Fitting a nanobody to an HTH cro/C1-type domain

The target is an HTH cro/C1-type domain-containing protein from Actinomycetota, and the binder is a nanobody. The site poses a mixed chemical problem. Helix residues Y14, M17, L25 and Y40 offer greasy and aromatic surface, but R36, R41 and D18 put charge among them, and N35 and E46 add polar groups from the loops. A binder must cover the first kind without stranding the second.

Every structure and every effect on binding described here is a model's estimate; nothing was measured in a laboratory. Numbering runs sequentially along each chain.

Target sequence: MAKSTKVVGLDWLYRKMDEHEYSSLQAVAEACDLNRGNLYRYFTFETRPSIEVLPKLCSGLNASPLEVLTALGIQFD

Starting nanobody: DVQLVESGGGLVQPGGSLRLSCAYSGSTLRNAAMDWYRQAPGKERELVAGISRDKSTGADSTNYADSVKGRFTISRDSAKNTVYLQMNSLKPEDTAVYYCNALWEYRRRAGMYWGQGTQVTVSS

Co-folded model of the target and the binder:
């Protein structure tokens, strides 16, 4: 799509933080029951989260599995 | 300008203890969240313990991986710019390179720094 630019990684995470009014990465981490350092590493592509992390991200960020996986850099299509 | 230097690693028998230190410098790390990670051969780097300042109480808040709870203790001496990891009741599965890690965050900007790591070997 000509106007569609996929937002991924930390940029996506900060947009979701603004949407949910999270003040910091620490606040997101607490909401997801995750460590803030690991959260940063997932969204900067330094490490791949285990499959068990996905439900936590979906719940804490109110996002679908597809949206989260895309934000983590997994390509579909 | 930013430095993280680990020390205290070594060879120890199962059931033994070690104390790791991470000396940090740089004005950006003054109140940064500090973590210990570890990486065993063939495995991904994993969180061990973290310490951060709780803004509501002003005290440090700590967290631990389930595999080390009750055995490891993280602490900080802010006057010495040093974070410690006291490791007790060590097991062979604790064998890894241990890394000190700092995450700073300010107004939707963040950065992460790693130390060079210190080897811990637990073998009978």

In the starting model, the third binding loop (CDR3) does much of the work. The binder's L103 lies against target R36 and Y40, E105 against S24 and L25, and M112 against G37, Y40 and R41. R108 contacts Y14 and M17, pairs with D18 through opposite charges, and hydrogen-bonds to the backbone of Y22 and S23. From the framework, Y37 bonds to N38, L47 meets N35 and W114 covers R41. This design is the first reference.

Step 1. The replacements were A to S at position 33, D to K at 54 and R to Y at 107. Together they were predicted to diminish binding greatly, so the reference stayed. A33 in CDR1 had rested on target R36, while D54 and R107 had no steady contact. The new model gave no reliable placement, so the contacts can't say which change did the harm.

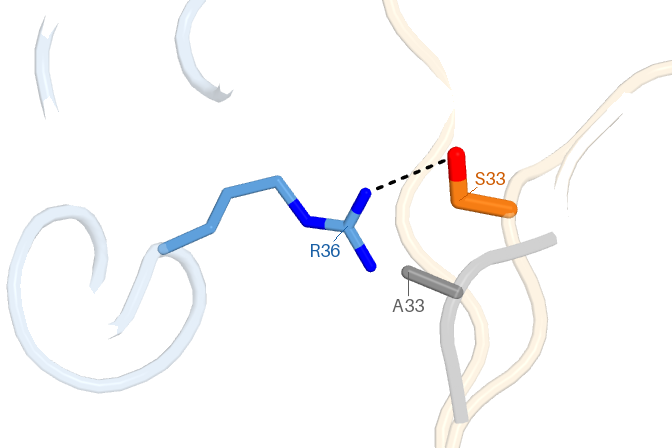
Close-up of A to S at position 33 near target R36, with the old side chain gray, the new one orange and the target blue. In every panel, a dashed line is a polar contact in that particular model; the description keeps to bonds found in a majority of the models.

Step 2. R to Y at position 108 was tried alone, and predicted binding was weaker; the reference was kept. Y108 still touched Y14 and hydrogen-bonded to D18, but the charge pairing, the M17 contact and the bonds to the backbone of Y22 and S23 were gone. Tyrosine has no positive charge to offer D18, which probably cost more than its ring returned.

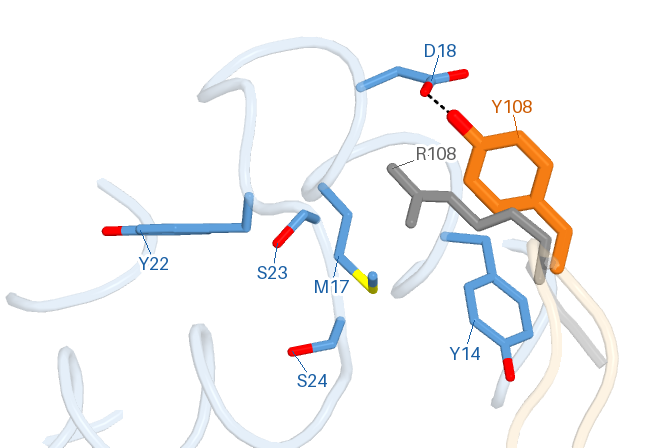
Close-up of R to Y at position 108, with target residues Y14, M17, D18, Y22, S23 and S24.

Step 3. D to R at position 35, I to F at 51 and R to K at 108 went in together. The trio scored below the reference, which was retained. K108 kept only M17 from the old R108 contacts, while R35 paired with E46 in a shifted pose. The new charge pair apparently did not repay what was lost, though the shares of the three changes can't be separated.

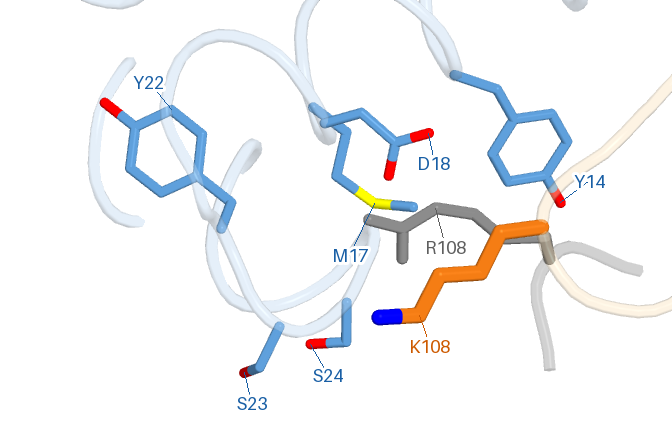
Close-up of R to K at position 108, with target residues Y14, M17, D18, Y22, S23 and S24.

Step 4. Next came A to E at position 110, in CDR3. It was expected to reduce affinity severely, and the reference did not change. A110 is a small side chain resting against target Y40. Glutamate is larger and charged, a likely poor match for that aromatic neighbor, and the model no longer settled on a dependable arrangement.

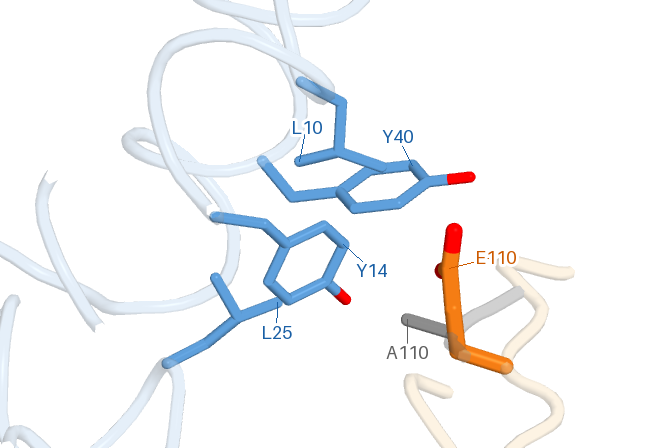
Close-up of A to E at position 110, laid onto the earlier design's pose, with target residues L10, Y14, L25 and Y40.

Step 5. A to S at position 33 and R to Y at 107 returned, now joined by R to Y at 108. Predicted binding was far weaker, and the reference stood. Y108 had kept a readable interface when tried alone, but this set did not. The added changes at 33 and 107 are therefore suspects, singly or jointly, though the contacts don't explain why.

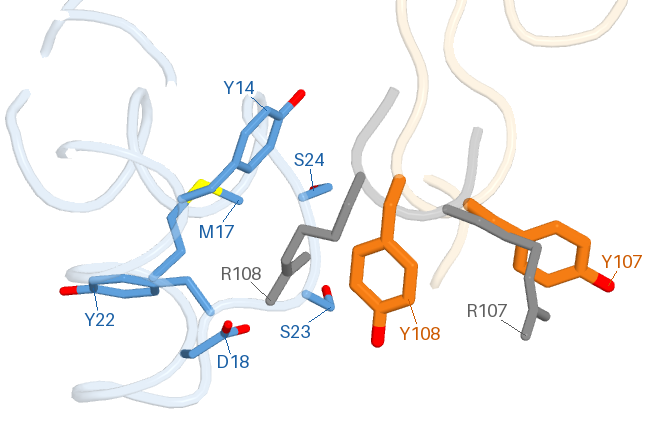
Close-up of R to Y at positions 107 and 108, laid onto the earlier design's pose, with target residues Y14, M17, D18, Y22, S23 and S24.

Step 6. A to P at position 110 put a different side chain beside target Y40. This too scored far below the reference, which was carried on. Proline is not much bigger than alanine, but its ring restricts the backbone, so the loop may have been unable to keep its shape. The modelled interface was too uncertain to read.

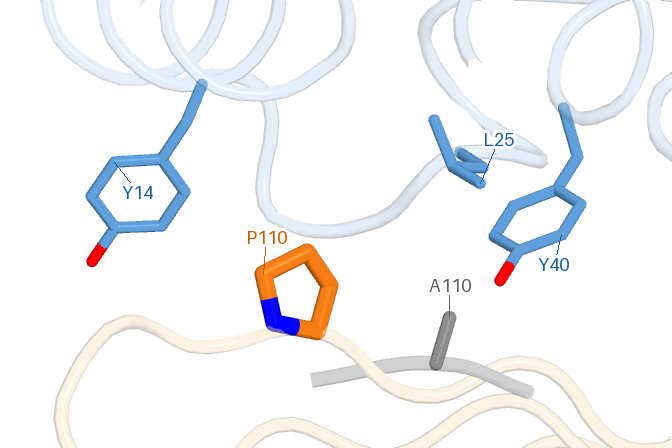
Close-up of A to P at position 110, with target residues Y14, L25 and Y40.

Step 7. M to W at position 34, in CDR1, was predicted to weaken binding, leaving the reference in place. M34 had no steady target contact; W34 gained a hydrogen bond from its backbone to R36. Meanwhile R108 lost its bonds to the backbone of Y22 and S23. The bulk of tryptophan may have disturbed the fit elsewhere.

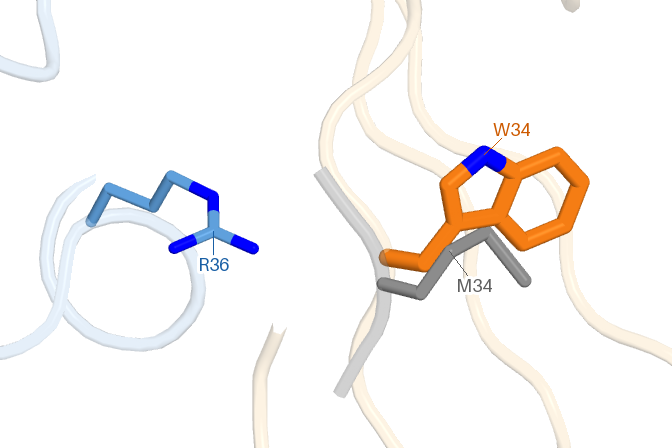
Close-up of M to W at position 34, with target residue R36.

Step 8. Three CDR3 replacements were combined: L to Q at position 103, E to L at 105 and R to K at 108. Affinity was expected to fall drastically, and the reference held. L103 had covered R36 and Y40, and E105 had bonded to the backbone of L25. The set swapped greasy for polar at one position and charged for greasy at another, a plausible mismatch, but no single change can be blamed.

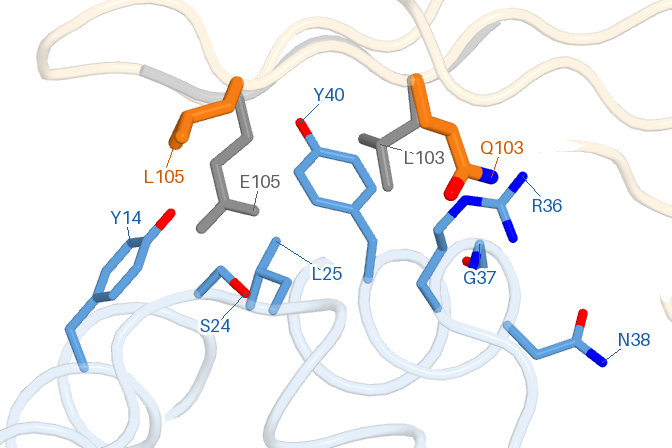
Close-up of L to Q at position 103 and E to L at 105, laid onto the earlier design's pose, with target residues Y14, S24, L25, R36, G37, N38 and Y40.

Step 9. T to S at position 28, A to S at 33 and R to G at 107 were tested as a group. Predicted binding was weaker, so the reference remained. S33 kept its contact with R36 and even added a hydrogen bond, while R108 lost its bond to the backbone of S23. Positions 28 and 107 had no steady contact before or after. The gain at 33 evidently did not rescue the set.

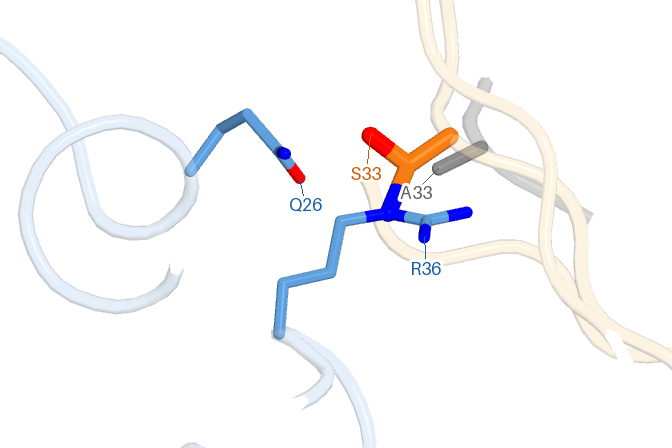
Close-up of A to S at position 33, with target residues Q26 and R36.

Step 10. D to H at position 35 was a single change in CDR1. It was predicted to diminish binding heavily, and the reference was unchanged. D35 only grazed N35 and G37 on the target, so lost contacts explain little. Its negative charge, close to basic R36, may matter more than those touches suggest.

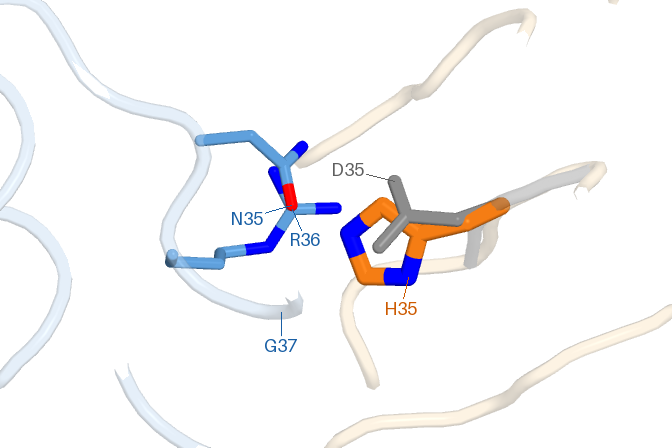
Close-up of D to H at position 35, laid onto the earlier design's pose, with target residues N35, R36 and G37.

Step 11. G to P at position 50, in CDR2, came next, and it scored far below the reference, which was kept. G50 had no steady contact with the target, so the cause is probably inside the nanobody: glycine is flexible and proline is rigid. No trustworthy interface emerged.

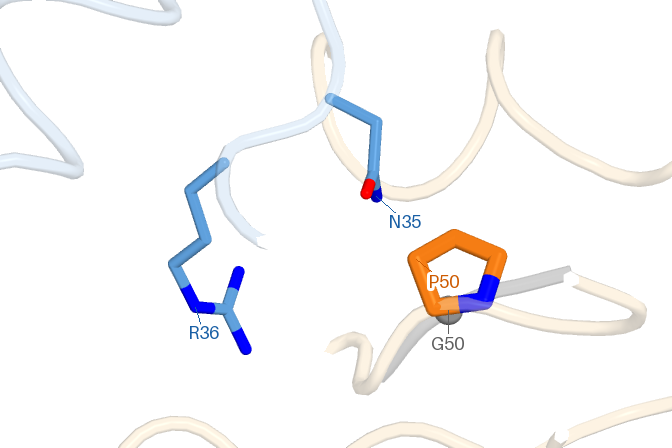
Close-up of G to P at position 50, with target residues N35 and R36.

Step 12. S to Q at position 52, also in CDR2, was predicted to boost binding, and the design carrying Q52 became the new reference. S52 had only brushed target Q26. The longer Q52 lay against Q26 and R36 and hydrogen-bonded to R36, while the backbone of M34 also bonded to R36. Extra reach with a polar end seems to suit this spot.

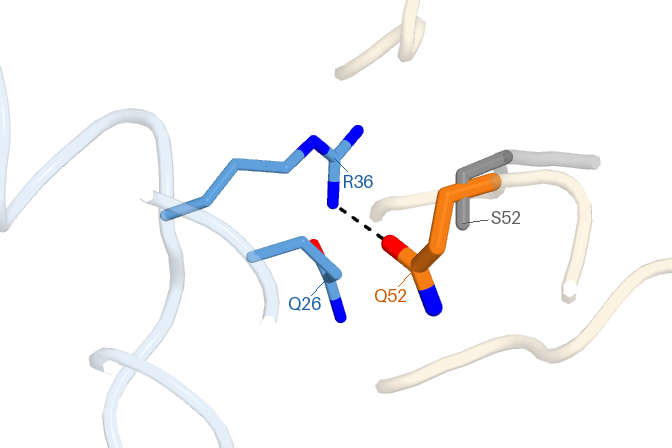
Close-up of S to Q at position 52, with target residues Q26 and R36.

Step 13. On the Q52 design, M to Y at position 34, R to Y at 108 and R to L at 109 were introduced together. Predicted binding was much weaker, and the Q52 design stayed the reference. M34 had bonded to R36 through its backbone, R108 had its full set of contacts, and R109 had only grazed Y14. None of the new contacts could be modelled with confidence, so the cause stays open.

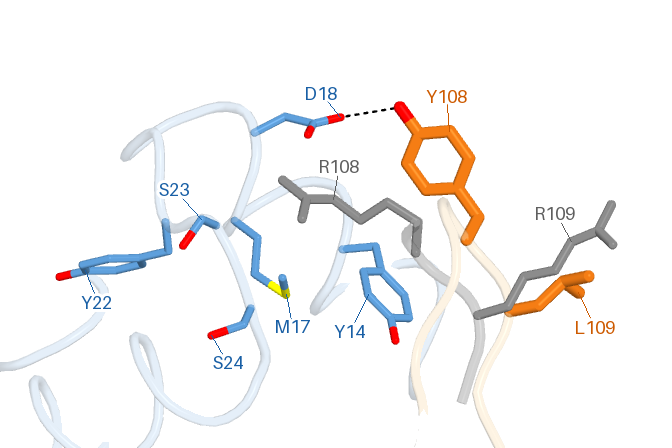
Close-up of R to Y at position 108 and R to L at 109, with target residues Y14, M17, D18, Y22, S23 and S24.

Step 14. D to G at position 35 removed the side chain altogether. The loss in expected affinity was large, and the reference was retained. In this reference D35 formed a charge pair with target R36, which glycine cannot do. Losing the acid is a likely reason, although the new pose was unclear.

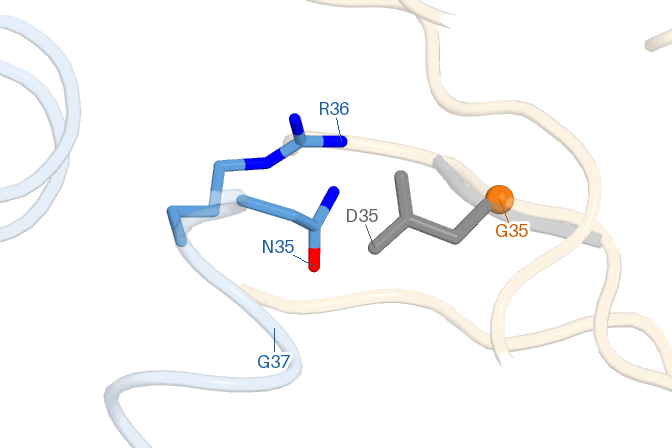
Close-up of D to G at position 35, laid onto the earlier design's pose, with target residues N35, R36 and G37.

Step 15. A to G at position 33, A to N at 59 and R to Y at 108 were combined. The result was roughly level with the reference, which was not replaced. Y108 kept Y14 and a hydrogen bond to D18, and the binder's N63 gained a bond to N35. Against that, the backbones of M34 and I51 lost their bonds to R36. Gains and losses may simply have cancelled.

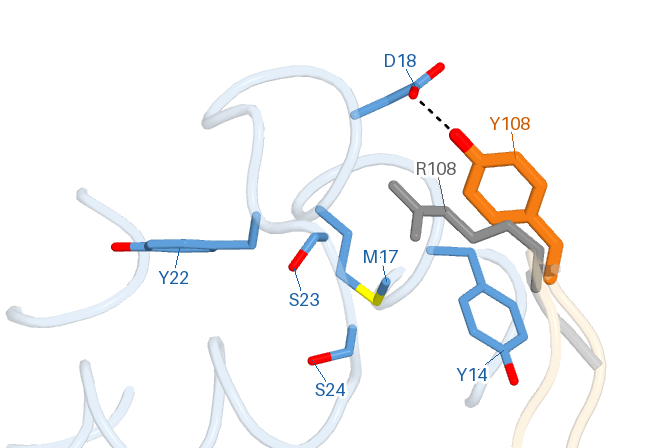
Close-up of R to Y at position 108, with target residues Y14, M17, D18, Y22, S23 and S24.

Step 16. A to G at position 33 and R to Y at 108 appeared again, this time with R to L at 109. Predicted binding was stronger, and this design became the reference. Y108 touched Y14 and M17 and bonded to D18, the backbone of G33 bonded to R36, and E105 added a bond to the backbone of Q26. Q52 lost its R36 contacts. L109 still only grazed Y14, so the contacts give it no clear credit.

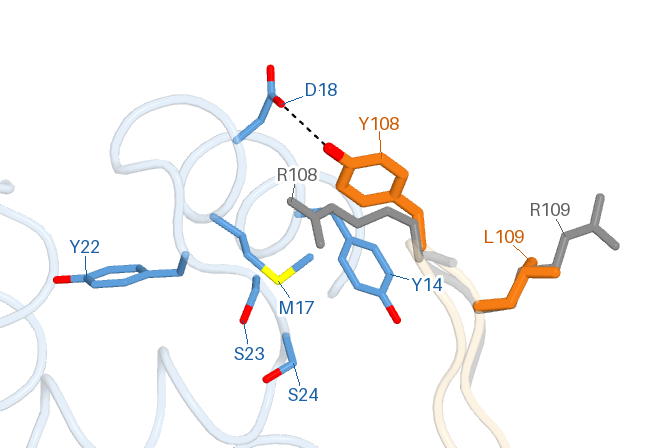
Close-up of R to Y at position 108 and R to L at 109, with target residues Y14, M17, D18, Y22, S23 and S24.

Step 17. T to I at position 28, M to Y at 34 and G to L at 111 were made on that design. The trio was expected to enhance affinity, and it became the reference. None of the three new side chains had a steady target contact. W114 gained a hydrogen bond to E46, while G33 lost its backbone bond to R36. Any benefit is probably indirect, and it can't be assigned to one change.

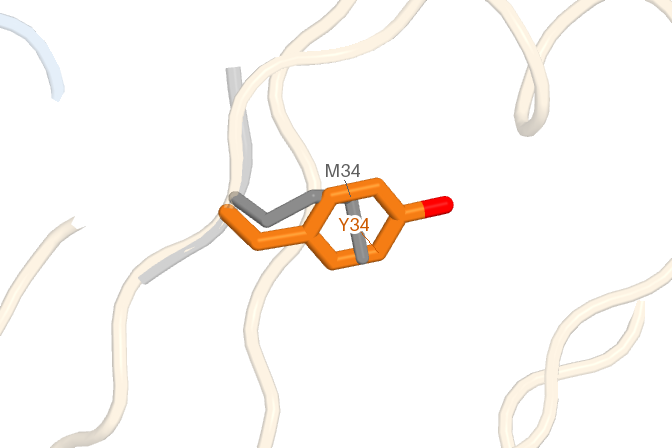
Close-up of M to Y at position 34, where no target residue is close enough to be drawn.

Step 18. G to T at position 33, L to D at 103 and R to L at 107 completed the series. Together they were predicted to impair binding severely, so the step 17 design remained the reference. L103 had covered R36 and Y40 and bonded to R36 through its backbone. Putting a charged group in place of a greasy one beside Y40 is a plausible fault, but the three effects were not separated.

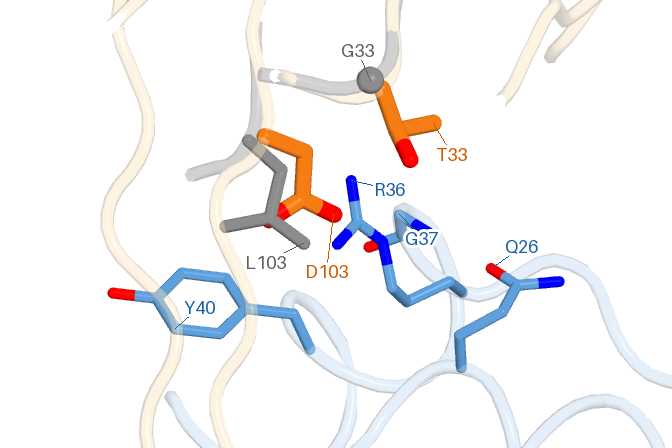
Close-up of G to T at position 33 and L to D at 103, laid onto the earlier design's pose, with target residues Q26, R36, G37 and Y40.

The best design overall is therefore the one from step 17, predicted to bind far more strongly than the starting nanobody. It carries I28, G33, Y34, Q52, Y108, L109 and L111.

Final nanobody: DVQLVESGGGLVQPGGSLRLSCAYSGSILRNAGYDWYRQAPGKERELVAGIQRDKSTGADSTNYADSVKGRFTISRDSAKNTVYLQMNSLKPEDTAVYYCNALWEYRYLALMYWGQGTQVTVSS

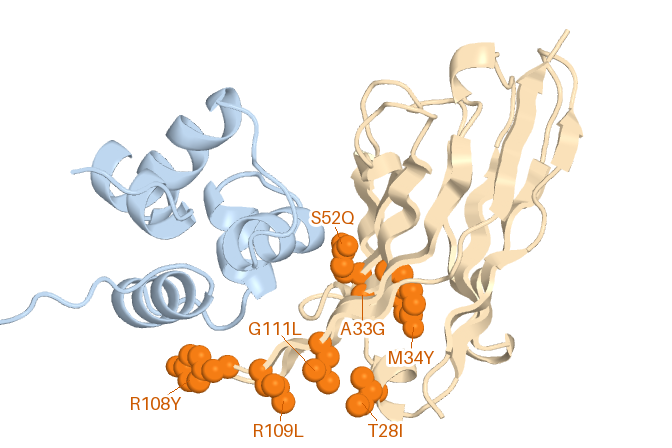
The whole final complex, with the target pale blue, the binder pale orange and the side chains that differ from the start shown as orange spheres.

What does this target want from a binder? The predictions favor a greasy side chain at 103 against R36 and Y40, and an acid at 105, which in the final model pairs with R36 and bonds to the backbone of L25 and Q26. Both positions were changed only in groups, so that advice is tentative. Y37, L47, M112 and W114 hold their contacts throughout the best designs but were never varied.

Position 108 should reach Y14, M17 and D18. Arginine did this best in the starting design, while tyrosine appeared in the later gains, so its value seems to depend on its surroundings. Lysine appeared only in sets that lost. Position 35 favors an acid: arginine, histidine and glycine all fared worse, although arginine came with other changes. At 52, glutamine beat serine, even though its contacts with R36 later disappeared.

Keep 110 small but not proline, and avoid proline at 50. At 33, glycine featured in a gain, whereas serine and threonine appeared only in losing groups. Tyrosine at 34 failed in one group and succeeded in another, so it is best judged together with its neighbors.